Biochemist: The target is a U-box domain-containing protein from Pentapetalae: MSELIFCLLAQLCSCADGRAQFLAHSGGMAVVSKRILRVSAVVDDRAVHIFGLIAKFSATKEVLHEMLKVGAVSKLCMVLQADCAKYLKDKVREMLRMHASAWNNSPCIQVYLLTRYPMLQF

The starting binder is a nanobody: DVQLVESGGGLVQAGGSLRVSCAASGRTSNILVMGWFRQAPGKEREFVAAIIWKRGRTYYADSVKGRFTISRDSAKNTVYLQMNSLKPEDTAVYYCAAEVAINDFGLDSEDAYDYWGQGTQVTVSS

Structure prediction before any mutation:
Amino acid sequence: MSELIFCLLAQLCSCADGRAQFLAHSGGMAVVSKRILRVSAVVDDRAVHIFGLIAKFSATKEVLHEMLKVGAVSKLCMVLQADCAKYLKDKVREMLRMHASAWNNSPCIQVYLLTRYPMLQF
Amino acid sequence: DVQLVESGGGLVQAGGSLRVSCAASGRTSNILVMGWFRQAPGKEREFVAAIIWKRGRTYYADSVKGRFTISRDSAKNTVYLQMNSLKPEDTAVYYCAAEVAINDFGLDSEDAYDYWGQGTQVTVSS
Repeated sequence: MSELIFCLLAQLCSCADGRAQFLAHSGGMAVVSKRILRVSAVVDDRAVHIFGLIAKFSATKEVLHEMLKVGAVSKLCMVLQADCAKYLKDKVREMLRMHASAWNNSPCIQVYLLTRYPMLQF
Repeated sequence: DVQLVESGGGLVQAGGSLRVSCAASGRTSNILVMGWFRQAPGKEREFVAAIIWKRGRTYYADSVKGRFTISRDSAKNTVYLQMNSLKPEDTAVYYCAAEVAINDFGLDSEDAYDYWGQGTQVTVSS
């Protein structure tokens, strides 16, 4: 059921009007974000695709900030650490690189750096 | 984009000290990590040290712990490598590297770093 819903949301976000409607609803990005790494590989793929479309075509300052607020950026970092397919990690890396100026100094990215190398610290 | 320029290399006697520097320019506000690597003739490039730019936390290869110190001057966008108790096996070209794009590679992996300097030669005579 969640897989079908996310396929429909991804299709909606693939055009400018549909993506604008998705972004206009409060909580839409939060719902998509919370399901990453919680349901299935199909949901993960579709959720990353949705955020990829947003990051590529609708990345206003406000939208990029909202992605931080709802935990989407933190979830994208978790995908990098999870047992996920290479193509998905590649999409996430491209998204994080694209908006480094907006996100690199955020607490979630800075905390991610500290956890990335615990073995070398000890 | 970020440009990195190393300096301070040279010839030094075994047991001596040397400090190398790496000045970053361009879009330096995006730098997450700065690192030092080295490559001896006929060998693969190896990790030496790294510093998380904002927090100042440091990491070292086992071969240099206690002898080398990485530090930064945020105002000058410069990272330093103070090398003490130098040995002939420390002879190498020393490379500065910077991570800007967040990733999941280890800080000791070349793949973690997006930008590289041209290197500075350090030669330790016996």

Where do they meet?

Structural biologist: Every structure and effect here is computed; none is measured. Numbering runs sequentially along each chain, without an antibody scheme. The site is largely helical, with hydrophobic target residues Leu96, Ile109, Tyr112 and Leu113 near Arg93 and Arg97, and loops bearing Asn104, Arg116 and Tyr117. All three binder CDRs reach it.

Biochemist: Do the binder edits p.Lys54Asn and p.Ile102Tyr strengthen its predicted hold?

Structural biologist: No, predicted binding stays roughly level, so neither is kept. In CDR2, Asn54 hydrogen-bonds to target Gln110, whereas lysine bonded to the Asn105 backbone. In CDR3, Tyr102 retains target Leu96, Tyr112 and Leu113, loses Ile109, reaches Cys77 and Leu80, and hydrogen-bonds to Gln81 and the Tyr112 backbone. Gains and losses may cancel.

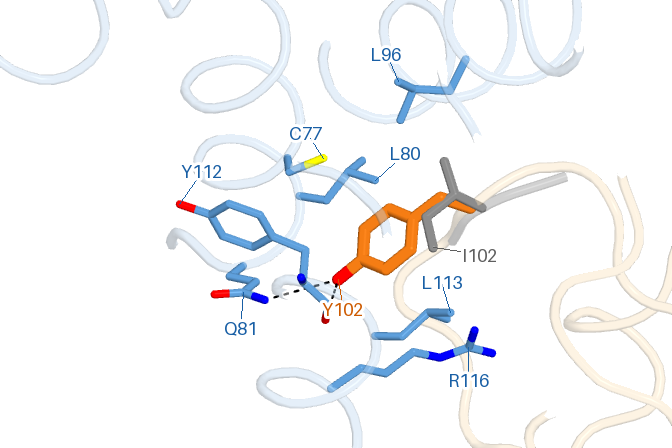
Binder p.Ile102Tyr near target Leu80, Gln81 and Tyr112, with the old side chain gray, the new one orange and target residues blue. The close-ups each come from a single predicted structure, whose polar contacts are dashed; a bond that most other predictions lack is treated as absent in the text.

Biochemist: Suppose p.Lys54Phe and p.Leu107Ile were present. Would you expect a poorer binder?

Structural biologist: Yes, a poorer one, by prediction. Phe54 still touches target Gln110, but its ring cannot replace lysine's hydrogen bond to Asn105. In CDR3, Ile107 keeps target Tyr117 and loses Arg116. Either loss could matter.

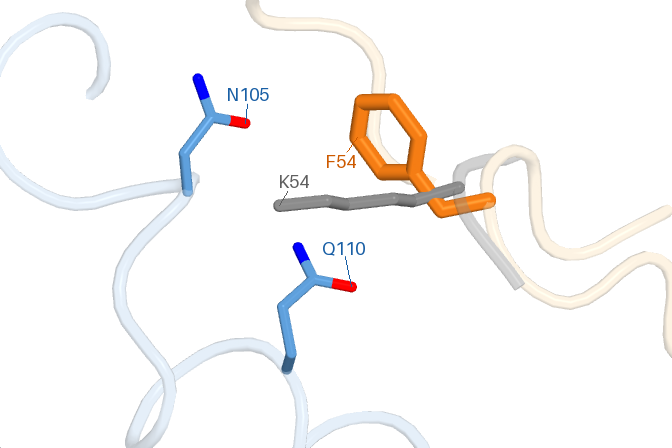
Binder p.Lys54Phe beside target Asn105 and Gln110.

Biochemist: Would p.Ile102Trp with p.Asp108Trp be expected to raise or lower binding?

Structural biologist: Lower it greatly, the model predicts. The mutant has no reliable placement, so its contacts are unknown. Ile102 ordinarily nestles among target Leu96, Ile109, Tyr112 and Leu113, while CDR3's Asp108 touches Tyr117. Tryptophan might fit either spot badly.

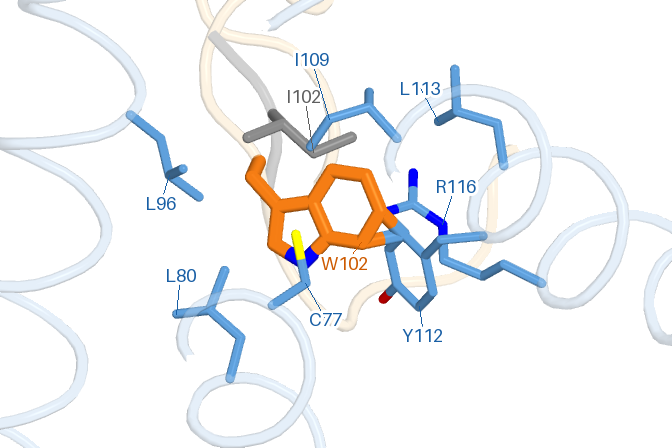
Binder p.Ile102Trp with target Leu96, Ile109, Tyr112 and Leu113.

Biochemist: Would p.Leu32Phe and p.Asn103Leu help or hurt?

Structural biologist: Hurt badly, the prediction says, leaving the binding mode uncertain. CDR1's Leu32 normally lies against target Asn104 and Leu113, and CDR3's Asn103 hydrogen-bonds to Tyr112 and Arg116. Leucine has no polar side chain to offer Arg116, though the bulkier Phe32 could also contribute.

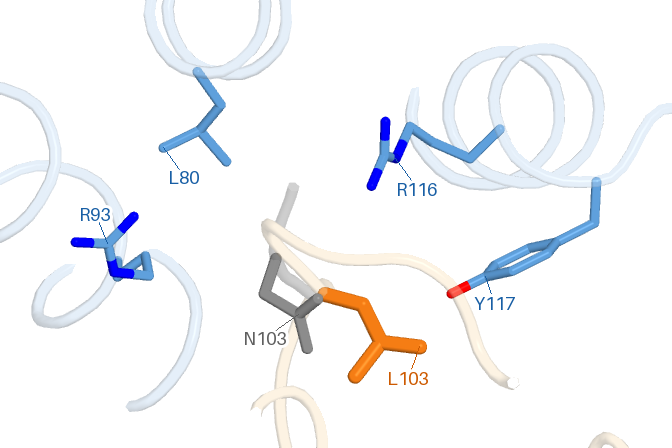
Binder p.Asn103Leu near target Arg116 and Tyr117.

Biochemist: Is predicted binding preserved, improved or reduced after p.Tyr59Phe and p.Asn103Glu?

Structural biologist: Sharply reduced in the model, with no trustworthy arrangement. The first edit removes a hydroxyl from the CDR2 ring touching target Tyr117. Glutamate might seem suited to target Arg116, but its extra length could upset Asn103's hydrogen bonding.

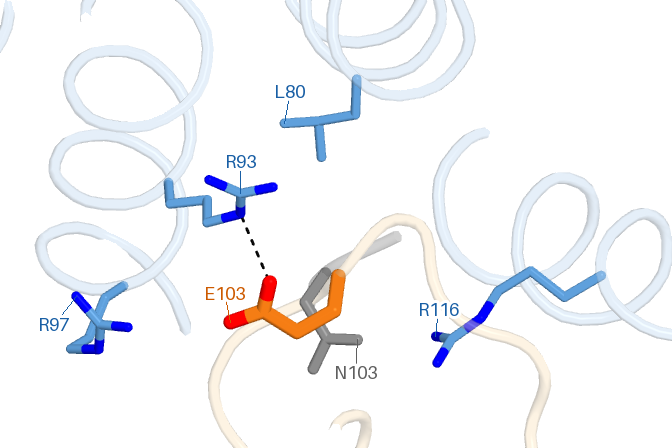
Binder p.Asn103Glu with target Arg93, Arg97 and Arg116.

Biochemist: Do p.Leu32Met and p.Ile102Phe tighten the modelled grip?

Structural biologist: No, predicted binding is much weaker, and the complex is too uncertain to inspect. Both original residues touch target Leu113, and both replacements stay hydrophobic but change shape. Size alone seems an inadequate explanation, since Tyr102 is accommodated; phenylalanine lacks its hydroxyl, and Met32 may share the blame.

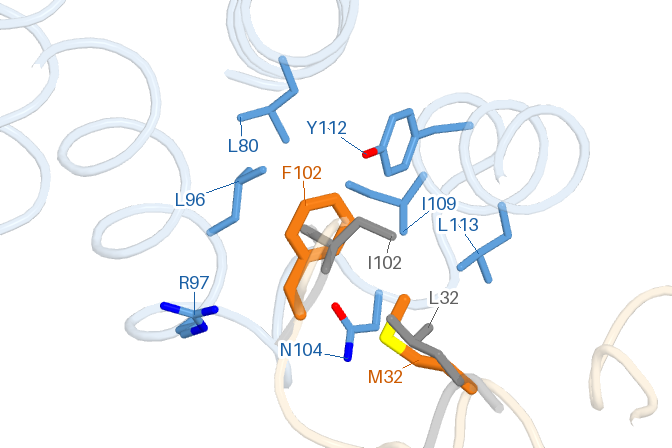
Binder p.Ile102Phe and p.Leu32Met around target Leu96, Asn104 and Leu113.

Biochemist: With p.Asn30Ile and p.Asp108Trp, would the binder be expected to be poorer?

Structural biologist: No, it is predicted to be about as good, and the starting design remains the current lead. CDR1's Ile30 replaces a hydrogen bond to target Ser101 with nonpolar contact, retaining Ala100 and the backbone bond to Asn104. Trp108 moves from target Tyr117 to Gln121. Its tolerance here casts suspicion on Trp102 in the double-tryptophan mutant.

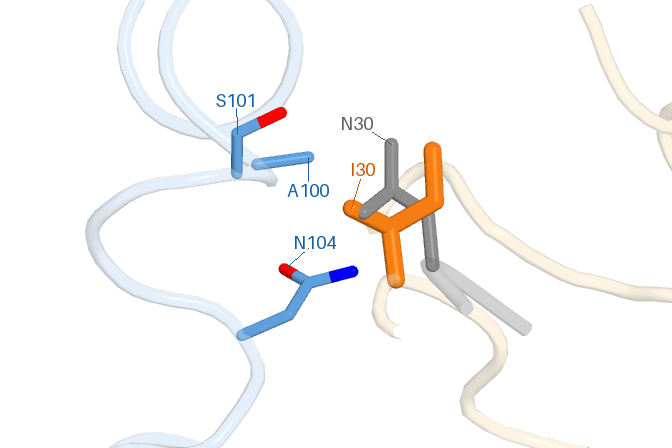
Binder p.Asn30Ile beside target Ala100, Ser101 and Asn104.

Biochemist: Is p.Ala101Glu with p.Asp104Trp predicted to raise or lower binding?

Structural biologist: The prediction is a severe drop, and no dependable docking emerges. In CDR3, Ala101 touches target Arg97, while Asp104 touches Leu80 and forms a salt bridge with Arg93. Tryptophan cannot make that bridge, a plausible cost, though glutamate's effect is not separable.

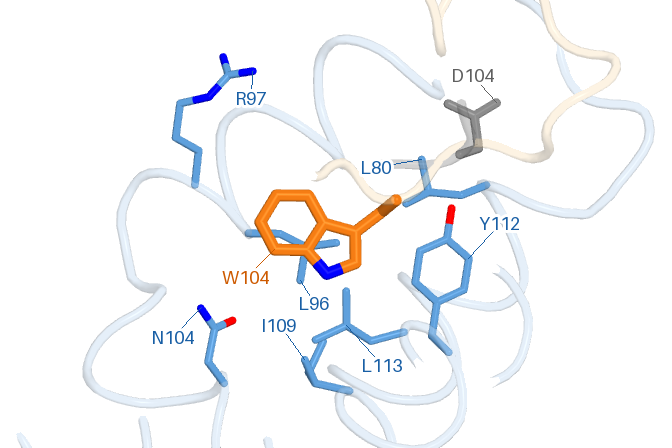
Binder p.Asp104Trp with target Leu80, Leu96 and Arg97.

Biochemist: Would p.Ile102Asp and p.Leu107Ile help or hurt the interaction?

Structural biologist: Hurt greatly, by prediction, and the binder's position becomes unclear. Aspartate would bring charge into the hydrophobic patch around target Leu96 and Ile109, which is probably costly. Ile107 also appears in an earlier mutant predicted to be weaker, so it may contribute.

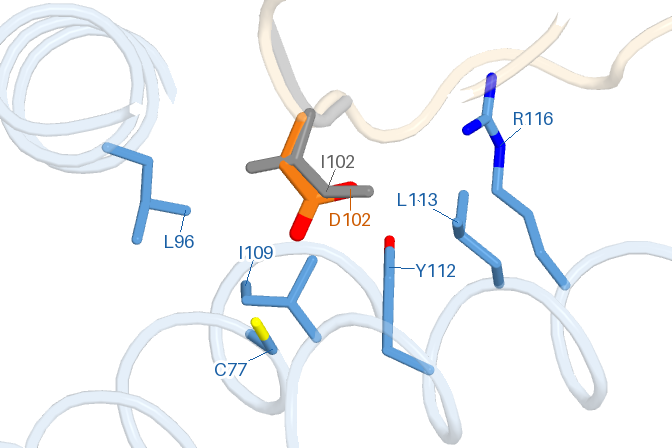
Binder p.Ile102Asp, overlaid on the earlier design's pose, among target Leu96, Ile109 and Tyr112.

Biochemist: Is computed binding preserved, improved or reduced with p.Ser29Thr and p.Ala101Leu?

Structural biologist: Improved, the model predicts, and this mutant becomes the current lead. CDR1's residue 29 only grazes target Asn105 either way. Leu101, like alanine, rests against target Arg97, perhaps covering more of its nonpolar stem, and binder Ile102 gains a backbone hydrogen bond to that arginine. Neither edit is isolated here.

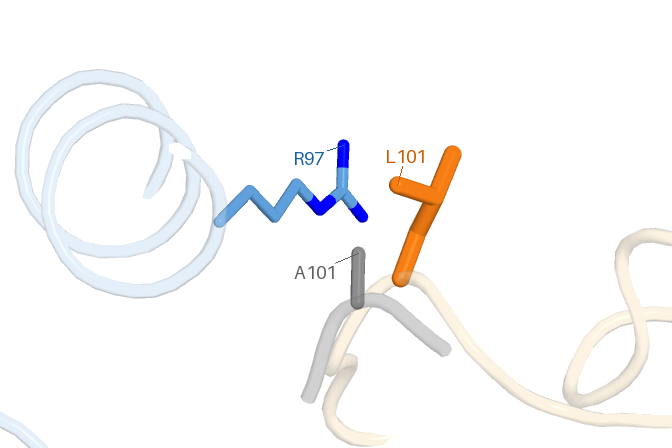
Binder p.Ala101Leu against target Arg97.

Biochemist: Do p.Tyr59Asp and p.Phe105Asp strengthen that lead's predicted hold?

Structural biologist: No, computed binding is far weaker. Asp59 still touches target Tyr117, and CDR3's Asp105 keeps the backbone bond to Arg116. However, binder framework residues Phe47 and Tyr60 lose their contacts with Tyr117, and binder Val33 loses target Leu113. Replacing two rings with small acids may loosen the surrounding packing.

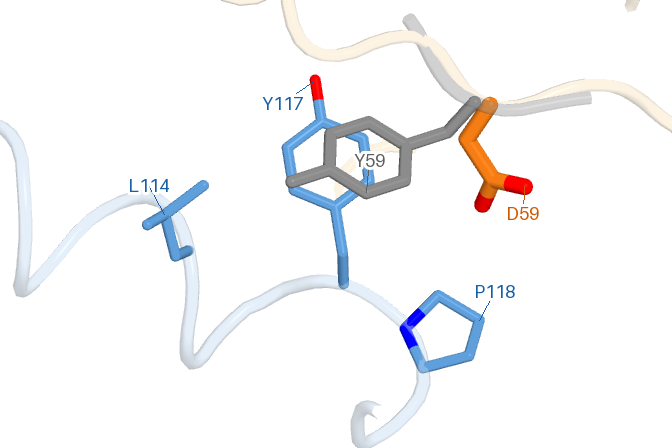
Binder p.Tyr59Asp near target Leu114, Tyr117 and Pro118.

Biochemist: Suppose it carried p.Ile102Thr and p.Leu107Gly. Would it be expected to bind more poorly?

Structural biologist: Yes, far more poorly in the prediction, with no credible orientation. Threonine offers less hydrophobic surface to target Leu96, Ile109 and Tyr112. Glycine removes the side chain lying against target Arg116 and Tyr117, and may loosen a backbone that hydrogen-bonds to Arg116.

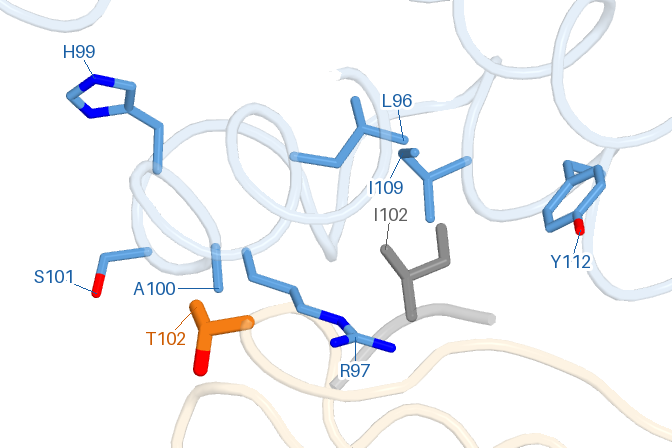
Binder p.Ile102Thr, overlaid on the earlier design's pose, near target Leu96, Ile109 and Tyr112.

Biochemist: Against the current lead, would p.Val33Ile and p.Gly106Ala be expected to raise or lower binding?

Structural biologist: Lower it, according to the prediction. The binder shifts: CDR1's residue 33 moves from target Leu113 to Tyr117, and CDR3's residue 106 brushes Tyr117 instead of Arg116. Binder Phe47, Lys54 and Arg55 lose contacts, while others form. Even these small additions may disturb the fit.

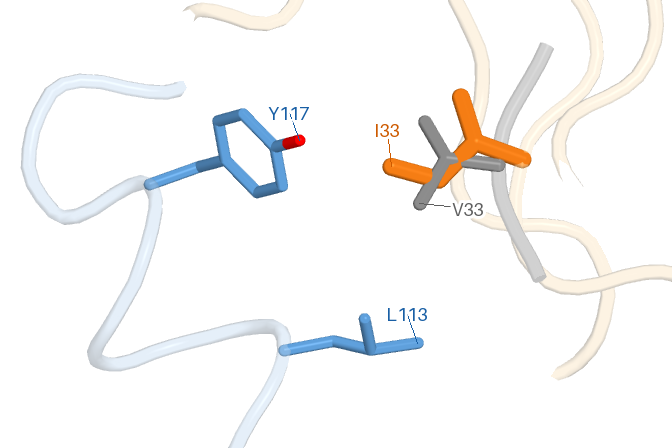
Binder p.Val33Ile with target Leu113 and Tyr117.

Biochemist: Would p.Leu32Ile and p.Gly106Trp help or hurt?

Structural biologist: Hurt substantially, as modelled, and the geometry is unresolved. Isoleucine moves the branch point of a side chain touching target Asn104 and Leu113. Tryptophan adds bulk where glycine skims target Arg116, possibly distorting CDR3. Either could be responsible.

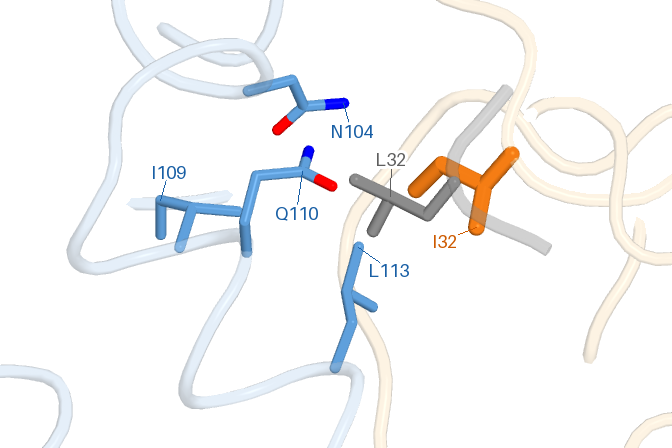
Binder p.Leu32Ile near target Asn104, Ile109 and Leu113.

Biochemist: Is modelled binding preserved, improved or reduced following p.Thr29Ser and p.Leu101Arg?

Structural biologist: Predicted binding is improved, making this the current lead. Restored Ser29 still only grazes target Asn105, and binder Leu107 loses target Tyr117. Arg101 lies against target Arg97 as leucine did, despite their like charges. Arginines can stack, but the contacts do not really explain the gain.

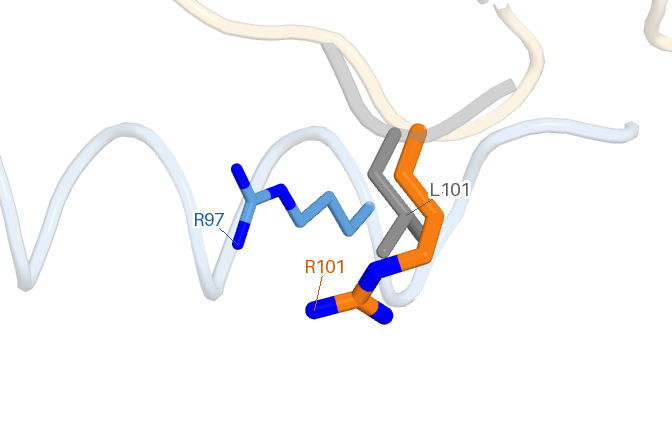
Binder p.Leu101Arg beside target Arg97.

Biochemist: Do p.Val100Thr and p.Arg101Leu strengthen predicted binding?

Structural biologist: No, it is predicted to be much weaker. Leu101 retains contact with target Arg97, but CDR3's Thr100 loses valine's backbone hydrogen bond to target Asn104, and binder Asn30 loses target Ala100. Since an earlier lead accommodates Leu101, threonine is the likelier main cause, though giving up arginine may also cost.

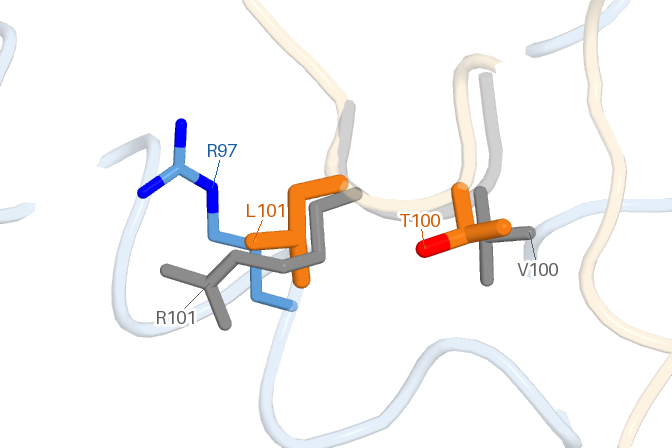
Binder p.Arg101Leu and p.Val100Thr near target Arg97.

Biochemist: Which design is best overall?

Structural biologist: The Ser29, Arg101 lead: DVQLVESGGGLVQAGGSLRVSCAASGRTSNILVMGWFRQAPGKEREFVAAIIWKRGRTYYADSVKGRFTISRDSAKNTVYLQMNSLKPEDTAVYYCAAEVRINDFGLDSEDAYDYWGQGTQVTVSS

Its only net edit is p.Ala101Arg, which therefore accounts for its large predicted advantage over the start. Its modelled interface is confident.

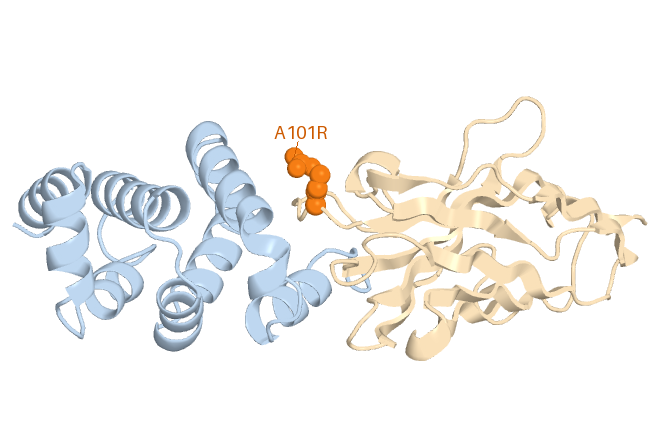
The final complex, with the target pale blue, the binder pale orange and the changed side chain as orange spheres.

Biochemist: What does this target want from a binder?

Structural biologist: The predictions favor a long side chain at binder position 101, arginine best among those tried, against target Arg97. They favor hydrophobic Ile102 among target Leu96, Ile109 and Tyr112, with tyrosine a tolerated alternative. The binder's polar anchors are Asn103 and Glu99 to target Arg116, Asp104 to Arg93, and the Val100 backbone to Asn104. Binder Leu32 and Val33 cover target Leu113, aromatic Phe47 and Tyr59 meet Tyr117, and Leu107 lies along Arg116.

Binder positions 30 and 108 appear more forgiving. The predictions argue against small polar residues at 102, replacing Asn103 or Asp104, enlarging Gly106, reshaping Leu32 or Val100, and swapping Tyr59 and Phe105 for acids. Those cautions all come from paired edits, so individual blame remains an inference.